An arginine on a β-strand, with further arginines on either side and a valine and a proline nearby, marks the binding site on this Rieske domain-containing protein from a Poribacteria bacterium. The starting binder is a helical miniprotein of 77 residues. All structures and binding effects here are model predictions, and experiments might show otherwise.

Target sequence: MSDYTTVTKTSAIREGRGKAFTINGRRIAIFNENGEFCAVDNTCPHALGSLGRGRIRNGIAVCPVHGYAYDTKTGECQTDPRLRVRTYPVIVEDEEIKVEVKSDA

Starting binder: GPLSPLEEEDRREDREFAREMMDWLREVLRDRPHLSEEDRRRIRRILRLMDRMPPNAVVEFVMTPEMIEFIAHLHRQ

Predicted structure:
Amino acid sequence: MSDYTTVTKTSAIREGRGKAFTINGRRIAIFNENGEFCAVDNTCPHALGSLGRGRIRNGIAVCPVHGYAYDTKTGECQTDPRLRVRTYPVIVEDEEIKVEVKSDA
Amino acid sequence: GPLSPLEEEDRREDREFAREMMDWLREVLRDRPHLSEEDRRRIRRILRLMDRMPPNAVVEFVMTPEMIEFIAHLHRQ
Repeated sequence: MSDYTTVTKTSAIREGRGKAFTINGRRIAIFNENGEFCAVDNTCPHALGSLGRGRIRNGIAVCPVHGYAYDTKTGECQTDPRLRVRTYPVIVEDEEIKVEVKSDA
Repeated sequence: GPLSPLEEEDRREDREFAREMMDWLREVLRDRPHLSEEDRRRIRRILRLMDRMPPNAVVEFVMTPEMIEFIAHLHRQ
């Protein structure tokens, strides 16, 4: 459980939606789909949009800027196979979302 | 009844997402003269449908597998 950071409560991220957070110096988007939470880089590499302003359905997060879509389990871009985002481990304990972002040191 | 603060935020976010997607589709029509006529007709039909939808329905429509695939197709053109 090293490097897990408590980020927010599960109630702060509504079903089908995402929200961006700064965790250990990184901008990370966390999505809620059916009460399950996943975390990916917040910055969409195509046009630098915020994935946390997007939506999730069937494990795919869609950025509102030009509709780029990412598989939240693998990080792979579904709209351009040359692009990907990092994914981060997520656990939920006592209605708190915790994300592992390893320290640089 | 009146919307909670979270429901108000959700509706605002839906409006913004829908506006951004529709604006992008309009931009594609305007700025890509080499799109096939079939693609142009399909974009125009999609925009007409979206104009009659509330924002949350536009978001749901964009999130369908068919729309995600069509958006990917447009990016490859």

Each variant alters the binder in the baseline, the best design so far.

## Variant 1: positions 9 and 63

Together, p.Glu9Ala and p.Met63Ala are predicted to be severely damaging. Binder Glu9 only grazes target Lys19, whereas Met63 lies against target Arg55, Ile56, Arg57 and Val62. Ala63 reaches Arg57 alone. Lost packing is the likelier cause, although neither change is tested separately.

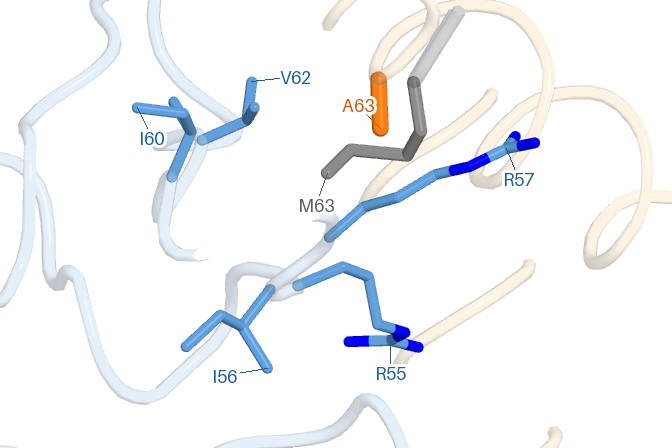
The p.Met63Ala change, with the old side chain gray, the new one orange, and target residues including Arg55, Arg57 and Val62 blue. In every panel, a dashed line is a polar contact in that particular model; a bond that most other predictions lack is treated as absent in the text.

## Variant 2: positions 17 and 63

The variant carrying p.Phe17Val and p.Met63Trp is inferior by the score. Binder Val17 keeps target Pro64 but exchanges Gly54 and Arg55 for Arg53. Trp63 hydrogen-bonds to the target's Arg55 backbone, yet loses Ile56 and Arg57. Either altered shape could be responsible.

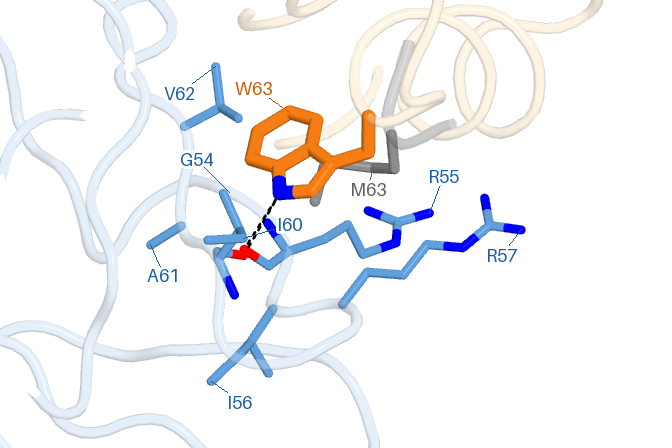
The p.Met63Trp change beside target Gly54 to Arg57 and Val62.

## Variant 3: positions 10 and 72

Combining p.Asp10Pro with p.Ala72Glu gives a far inferior score. Binder Asp10 forms salt bridges with target Arg14 and Arg17; proline forms neither and may distort helix 1. Glu72 rests on target Thr79 as alanine does, so suspicion falls mainly on the proline.

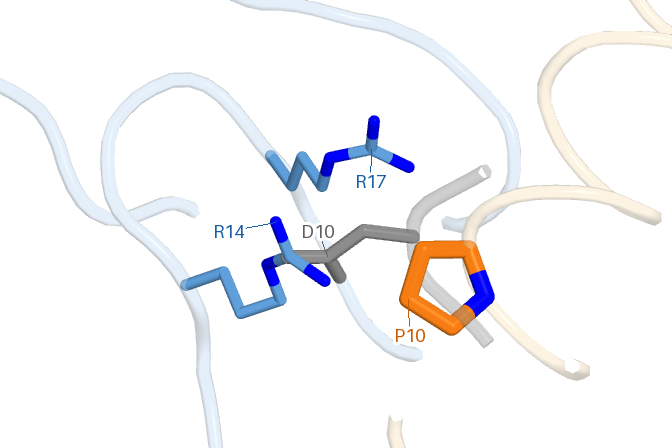
The p.Asp10Pro change with target Arg14 and Arg17.

## Variant 4: positions 46 and 60

The pair p.Ile46Ser and p.Glu60Asp is predicted to be advantageous. Binder position 46 has no stable target contact before or after. The shorter Asp60 keeps the salt bridge to target Arg57 and adds a backbone hydrogen bond to it, a plausible but unisolated source of the gain. Both changes enter the baseline.

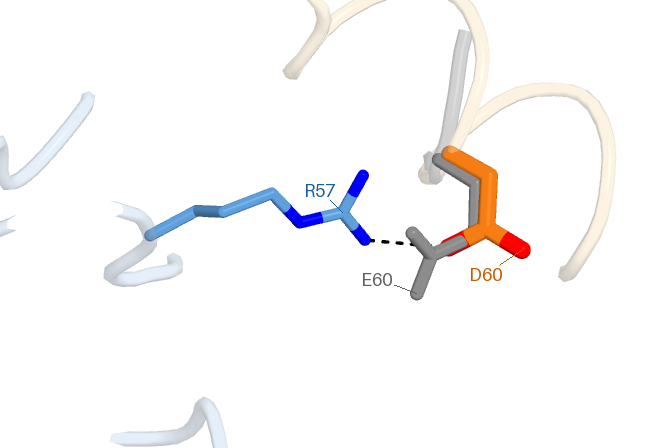
The p.Glu60Asp change beside target Arg57.

## Variant 5: position 63

On its own, p.Met63Leu is inferior by the score. Leucine retains target Arg55, Arg57 and Val62 but misses Ile56. Hydrophobicity alone seems insufficient here, and methionine's longer, unbranched chain may follow the strand more closely.

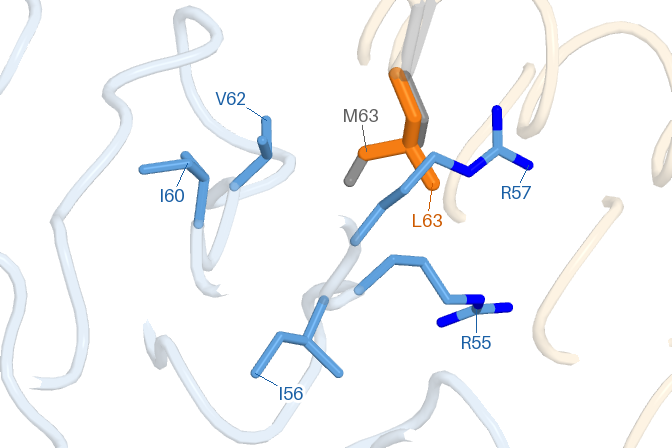
The p.Met63Leu change among target Arg55, Ile56, Arg57 and Val62.

## Variant 6: positions 14 and 59

Heavy damage is predicted for p.Asp14Pro with p.Val59Ile. Binder Pro14 gives up the aspartate's salt bridges to target Arg17 and Arg55, while Ile59 preserves the valine's contact with Arg55. A new bridge from binder Glu13 to Arg55 apparently cannot offset the lost charge and possible helix strain.

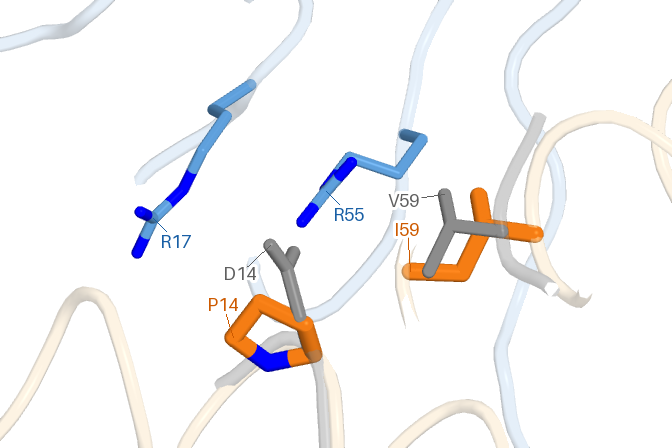
The p.Asp14Pro and p.Val59Ile changes with target Arg17 and Arg55.

## Variant 7: positions 17 and 75

With p.Phe17Gln and p.His75Arg, the design is far inferior by the score. In the baseline, binder Phe17 covers target Gly54, Arg55 and Pro64, while His75 hydrogen-bonds to the target's His66 backbone and touches Tyr68 and Thr79. The variant cannot be placed reliably on the target, so its contacts cannot apportion the loss.

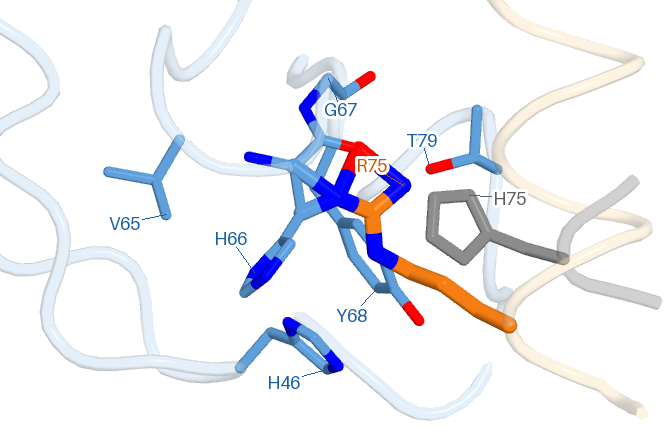
The p.His75Arg change with target His66, Tyr68 and Thr79.

## Variant 8: position 63

The single change p.Met63Asp is predicted to be strongly damaging. No dependable bound arrangement emerges. Although target Arg55 and Arg57 are close, this position probably needs nonpolar packing against them and against Ile56 and Val62, which a short, charged side chain supplies poorly.

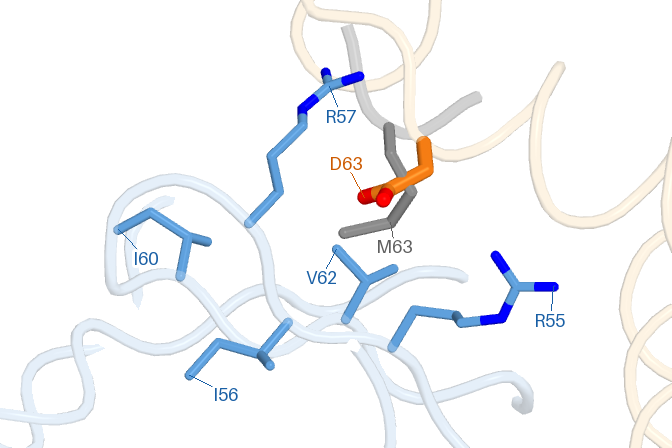
The p.Met63Asp change with target Arg55 to Arg57 and Val62.

## Variant 9: position 60

By the score, p.Asp60Leu is inferior to the baseline. Leucine merely brushes target Arg57, losing both the salt bridge and the backbone hydrogen bond. Unlike binder position 63, this position appears to favor an acid.

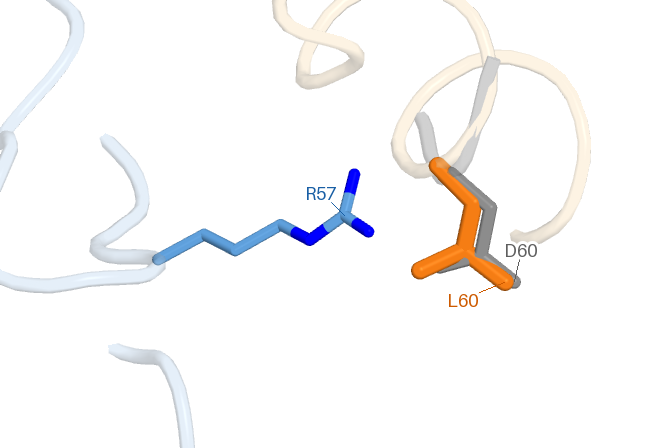
The p.Asp60Leu change next to target Arg57.

## Variant 10: positions 14 and 24

Introducing p.Asp14Trp and p.Trp24Gln is predicted to be very damaging. The changes remove the acid bridging target Arg17 and Arg55 and the aromatic ring lying on target His66. The resulting complex is too uncertain to interpret, and either removal could matter.

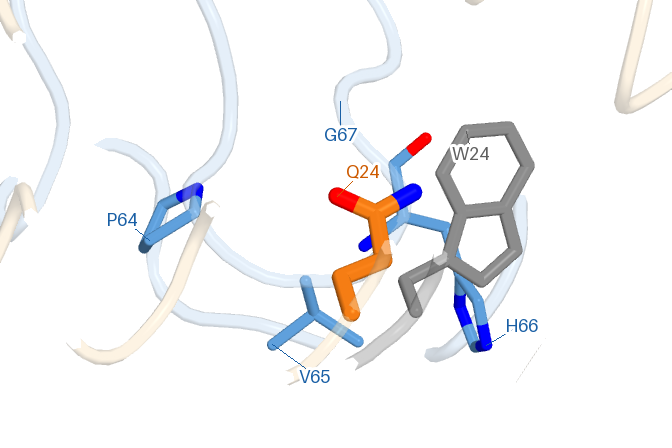
The p.Trp24Gln change with target Pro64 to Gly67.

## Variant 11: position 68

The p.Ile68Lys variant is inferior by the score. Binder Ile68 sits against target Val62, whereas lysine only skims Arg57, Ile60 and Val62. It likely sacrifices a hydrophobic contact while bringing positive charge near an arginine.

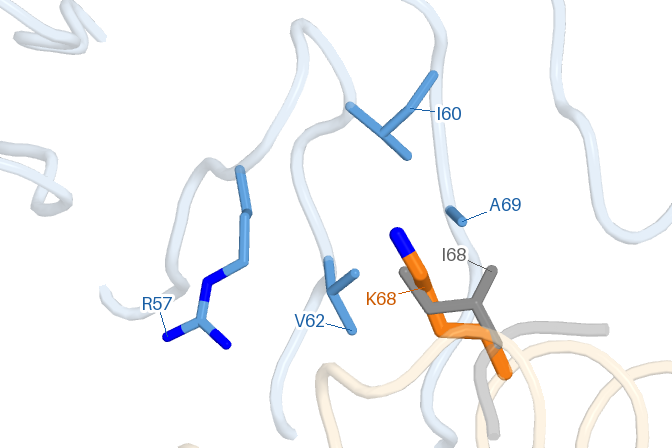
The p.Ile68Lys change near target Arg57, Ile60, Val62 and Ala69.

## Variant 12: positions 20 and 61

A superior score follows from p.Glu20Met with p.Phe61Leu. Binder Glu20 contacts target Pro64 in the baseline, and Met20 spans both Pro64 and Arg53. Position 61 makes no lasting target contact in either form. Broader nonpolar packing may explain the gain, though an indirect effect of Leu61 remains possible. Both changes are carried forward.

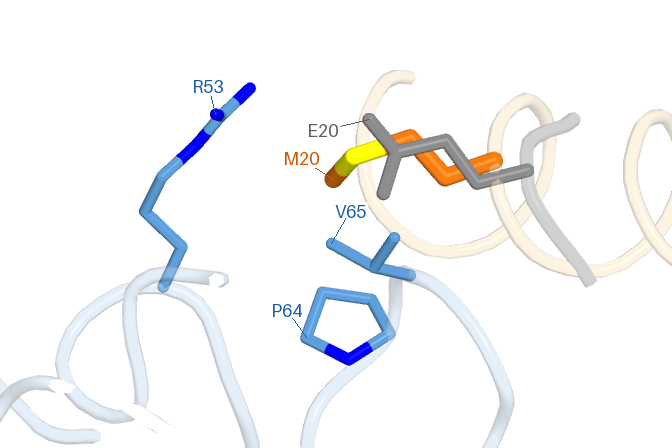
The p.Glu20Met change beside target Arg53, Pro64 and Val65.

## Variant 13: position 17

Made alone, p.Phe17Met is predicted to be advantageous and joins the baseline. The side chain keeps target Pro64 and shifts from Gly54 and Arg55 to Val62, suggesting that a flexible chain suits this nonpolar patch. Binder Glu13 also switches its salt bridge from target Arg17 to Arg53, and binder Leu6 gains target Ala12, so the benefit may be distributed.

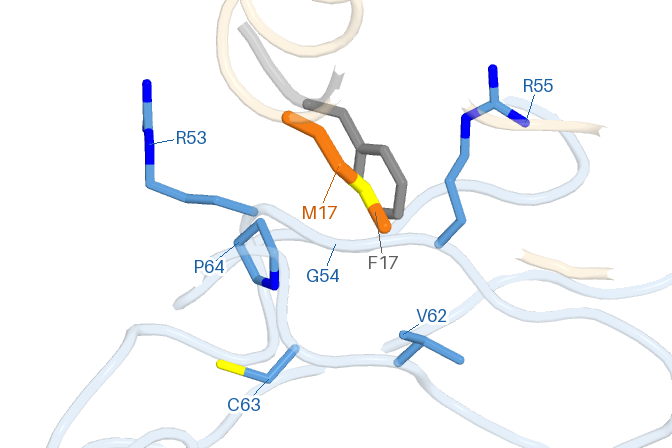
The p.Phe17Met change with target Arg53 to Arg55 and Val62 to Pro64.

## Variant 14: positions 17 and 59

The combination of p.Met17Glu and p.Val59Gln is far inferior by the score. Binder Glu17 keeps target Pro64 but loses Val62, and binder Glu13 parts from target Arg53. Gln59 still contacts target Arg55. Charge on the nonpolar patch is a likely cost, though the glutamine may contribute.

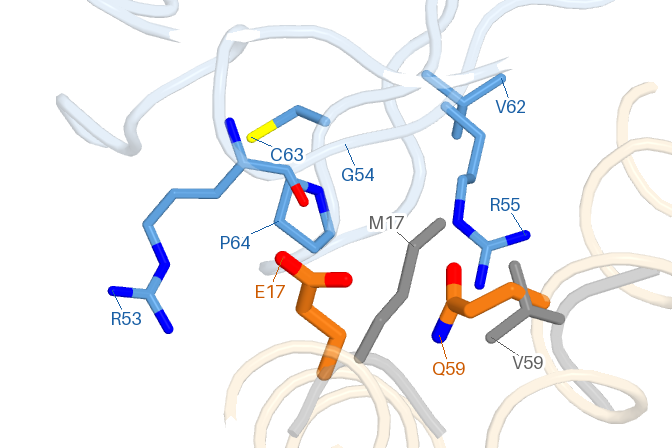
The p.Met17Glu and p.Val59Gln changes with target Arg53, Arg55, Val62 and Pro64.

## Variant 15: positions 7 and 21

Pairing p.Glu7Gly with p.Met21Trp is predicted to be severely damaging. Binder Trp21 leaves the methionine's partners, target His66 and Gly67, for Val62 and Pro64, hydrogen-bonding to the latter's backbone. Gly7 loses only a marginal contact with target Arg14, but neighboring Leu6 detaches from target Ala12 and Arg14. Both added bulk and a looser helix are plausible causes.

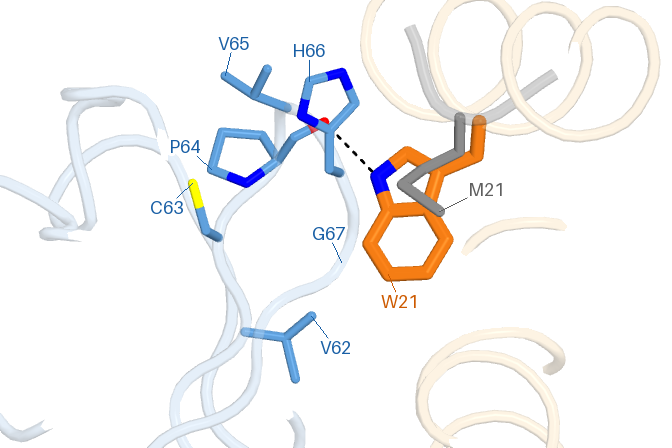
The p.Met21Trp change along target Val62 to Gly67.

## Variant 16: positions 20 and 65

The changes p.Met20Leu and p.Pro65Phe are predicted to be tolerated, scoring about level with the baseline, and are not kept. Binder Leu20 contacts target Pro64 and Val65, just as Met20 now does. Phe65 forfeits only the proline's faint contact with target Arg57.

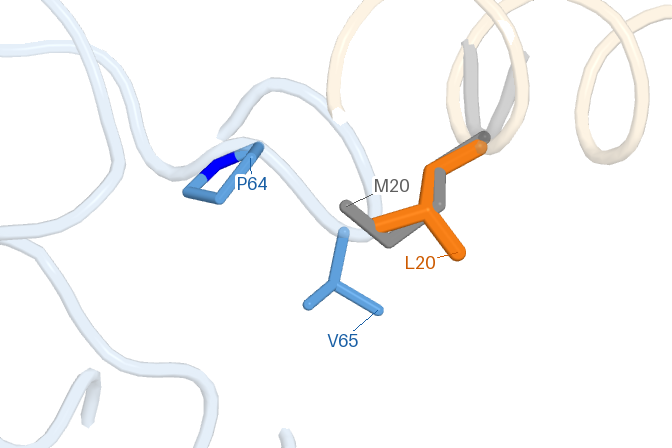
The p.Met20Leu change beside target Pro64 and Val65.

## Variant 17: positions 13 and 64

With p.Glu13Pro and p.Thr64Val, the variant is inferior by the score. Binder Pro13 loses the salt bridge to target Arg53, and Leu6 and Asp10 on the same helix also lose contacts, consistent with helix distortion. Binder position 64 stays marginal to target Arg57, making the proline the likelier cause.

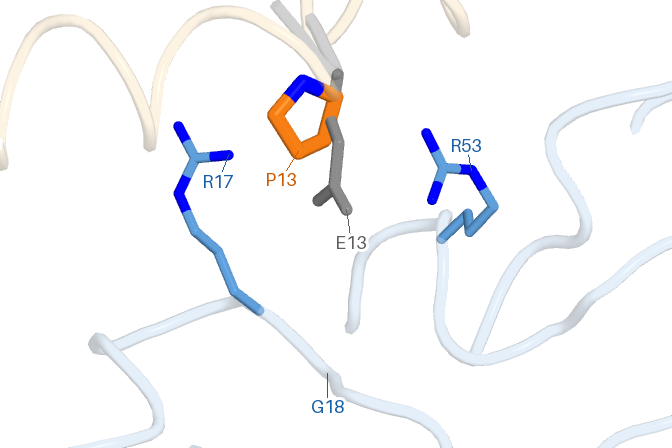
The p.Glu13Pro change near target Arg17, Gly18 and Arg53.

## The resulting design

Variant 13 is the best overall, far superior to the start by the score, and its interface is predicted with confidence. It carries p.Phe17Met, p.Glu20Met, p.Ile46Ser, p.Glu60Asp and p.Phe61Leu.

Final binder: GPLSPLEEEDRREDREMARMMMDWLREVLRDRPHLSEEDRRRIRRSLRLMDRMPPNAVVDLVMTPEMIEFIAHLHRQ

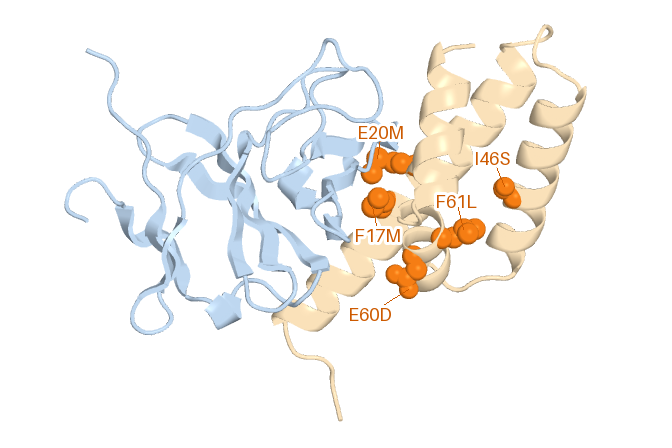
The final complex, with the target pale blue, the binder pale orange, and side chains differing from the start as orange spheres.

The predictions favor acids facing the target's arginines: binder Asp10 for Arg14 and Arg17, Glu13 for Arg53, Asp14 for Arg17 and Arg55, and Asp60 for Arg57 or, in the final model, Arg55. Around target Val62 and Pro64 they favor nonpolar side chains. Single changes support methionine at binder positions 17 and 63 and isoleucine at 68, while position 20 appears to accept methionine or leucine. Binder Met21, Trp24 and His75 engage target His66, though their support comes only from paired changes.

The predictions argue against replacing binder Met63 with a smaller, branched or charged residue and against putting charge on the nonpolar patch. Less directly, they disfavor tryptophan at binder positions 21 and 63, and proline in place of the acids of helix 1.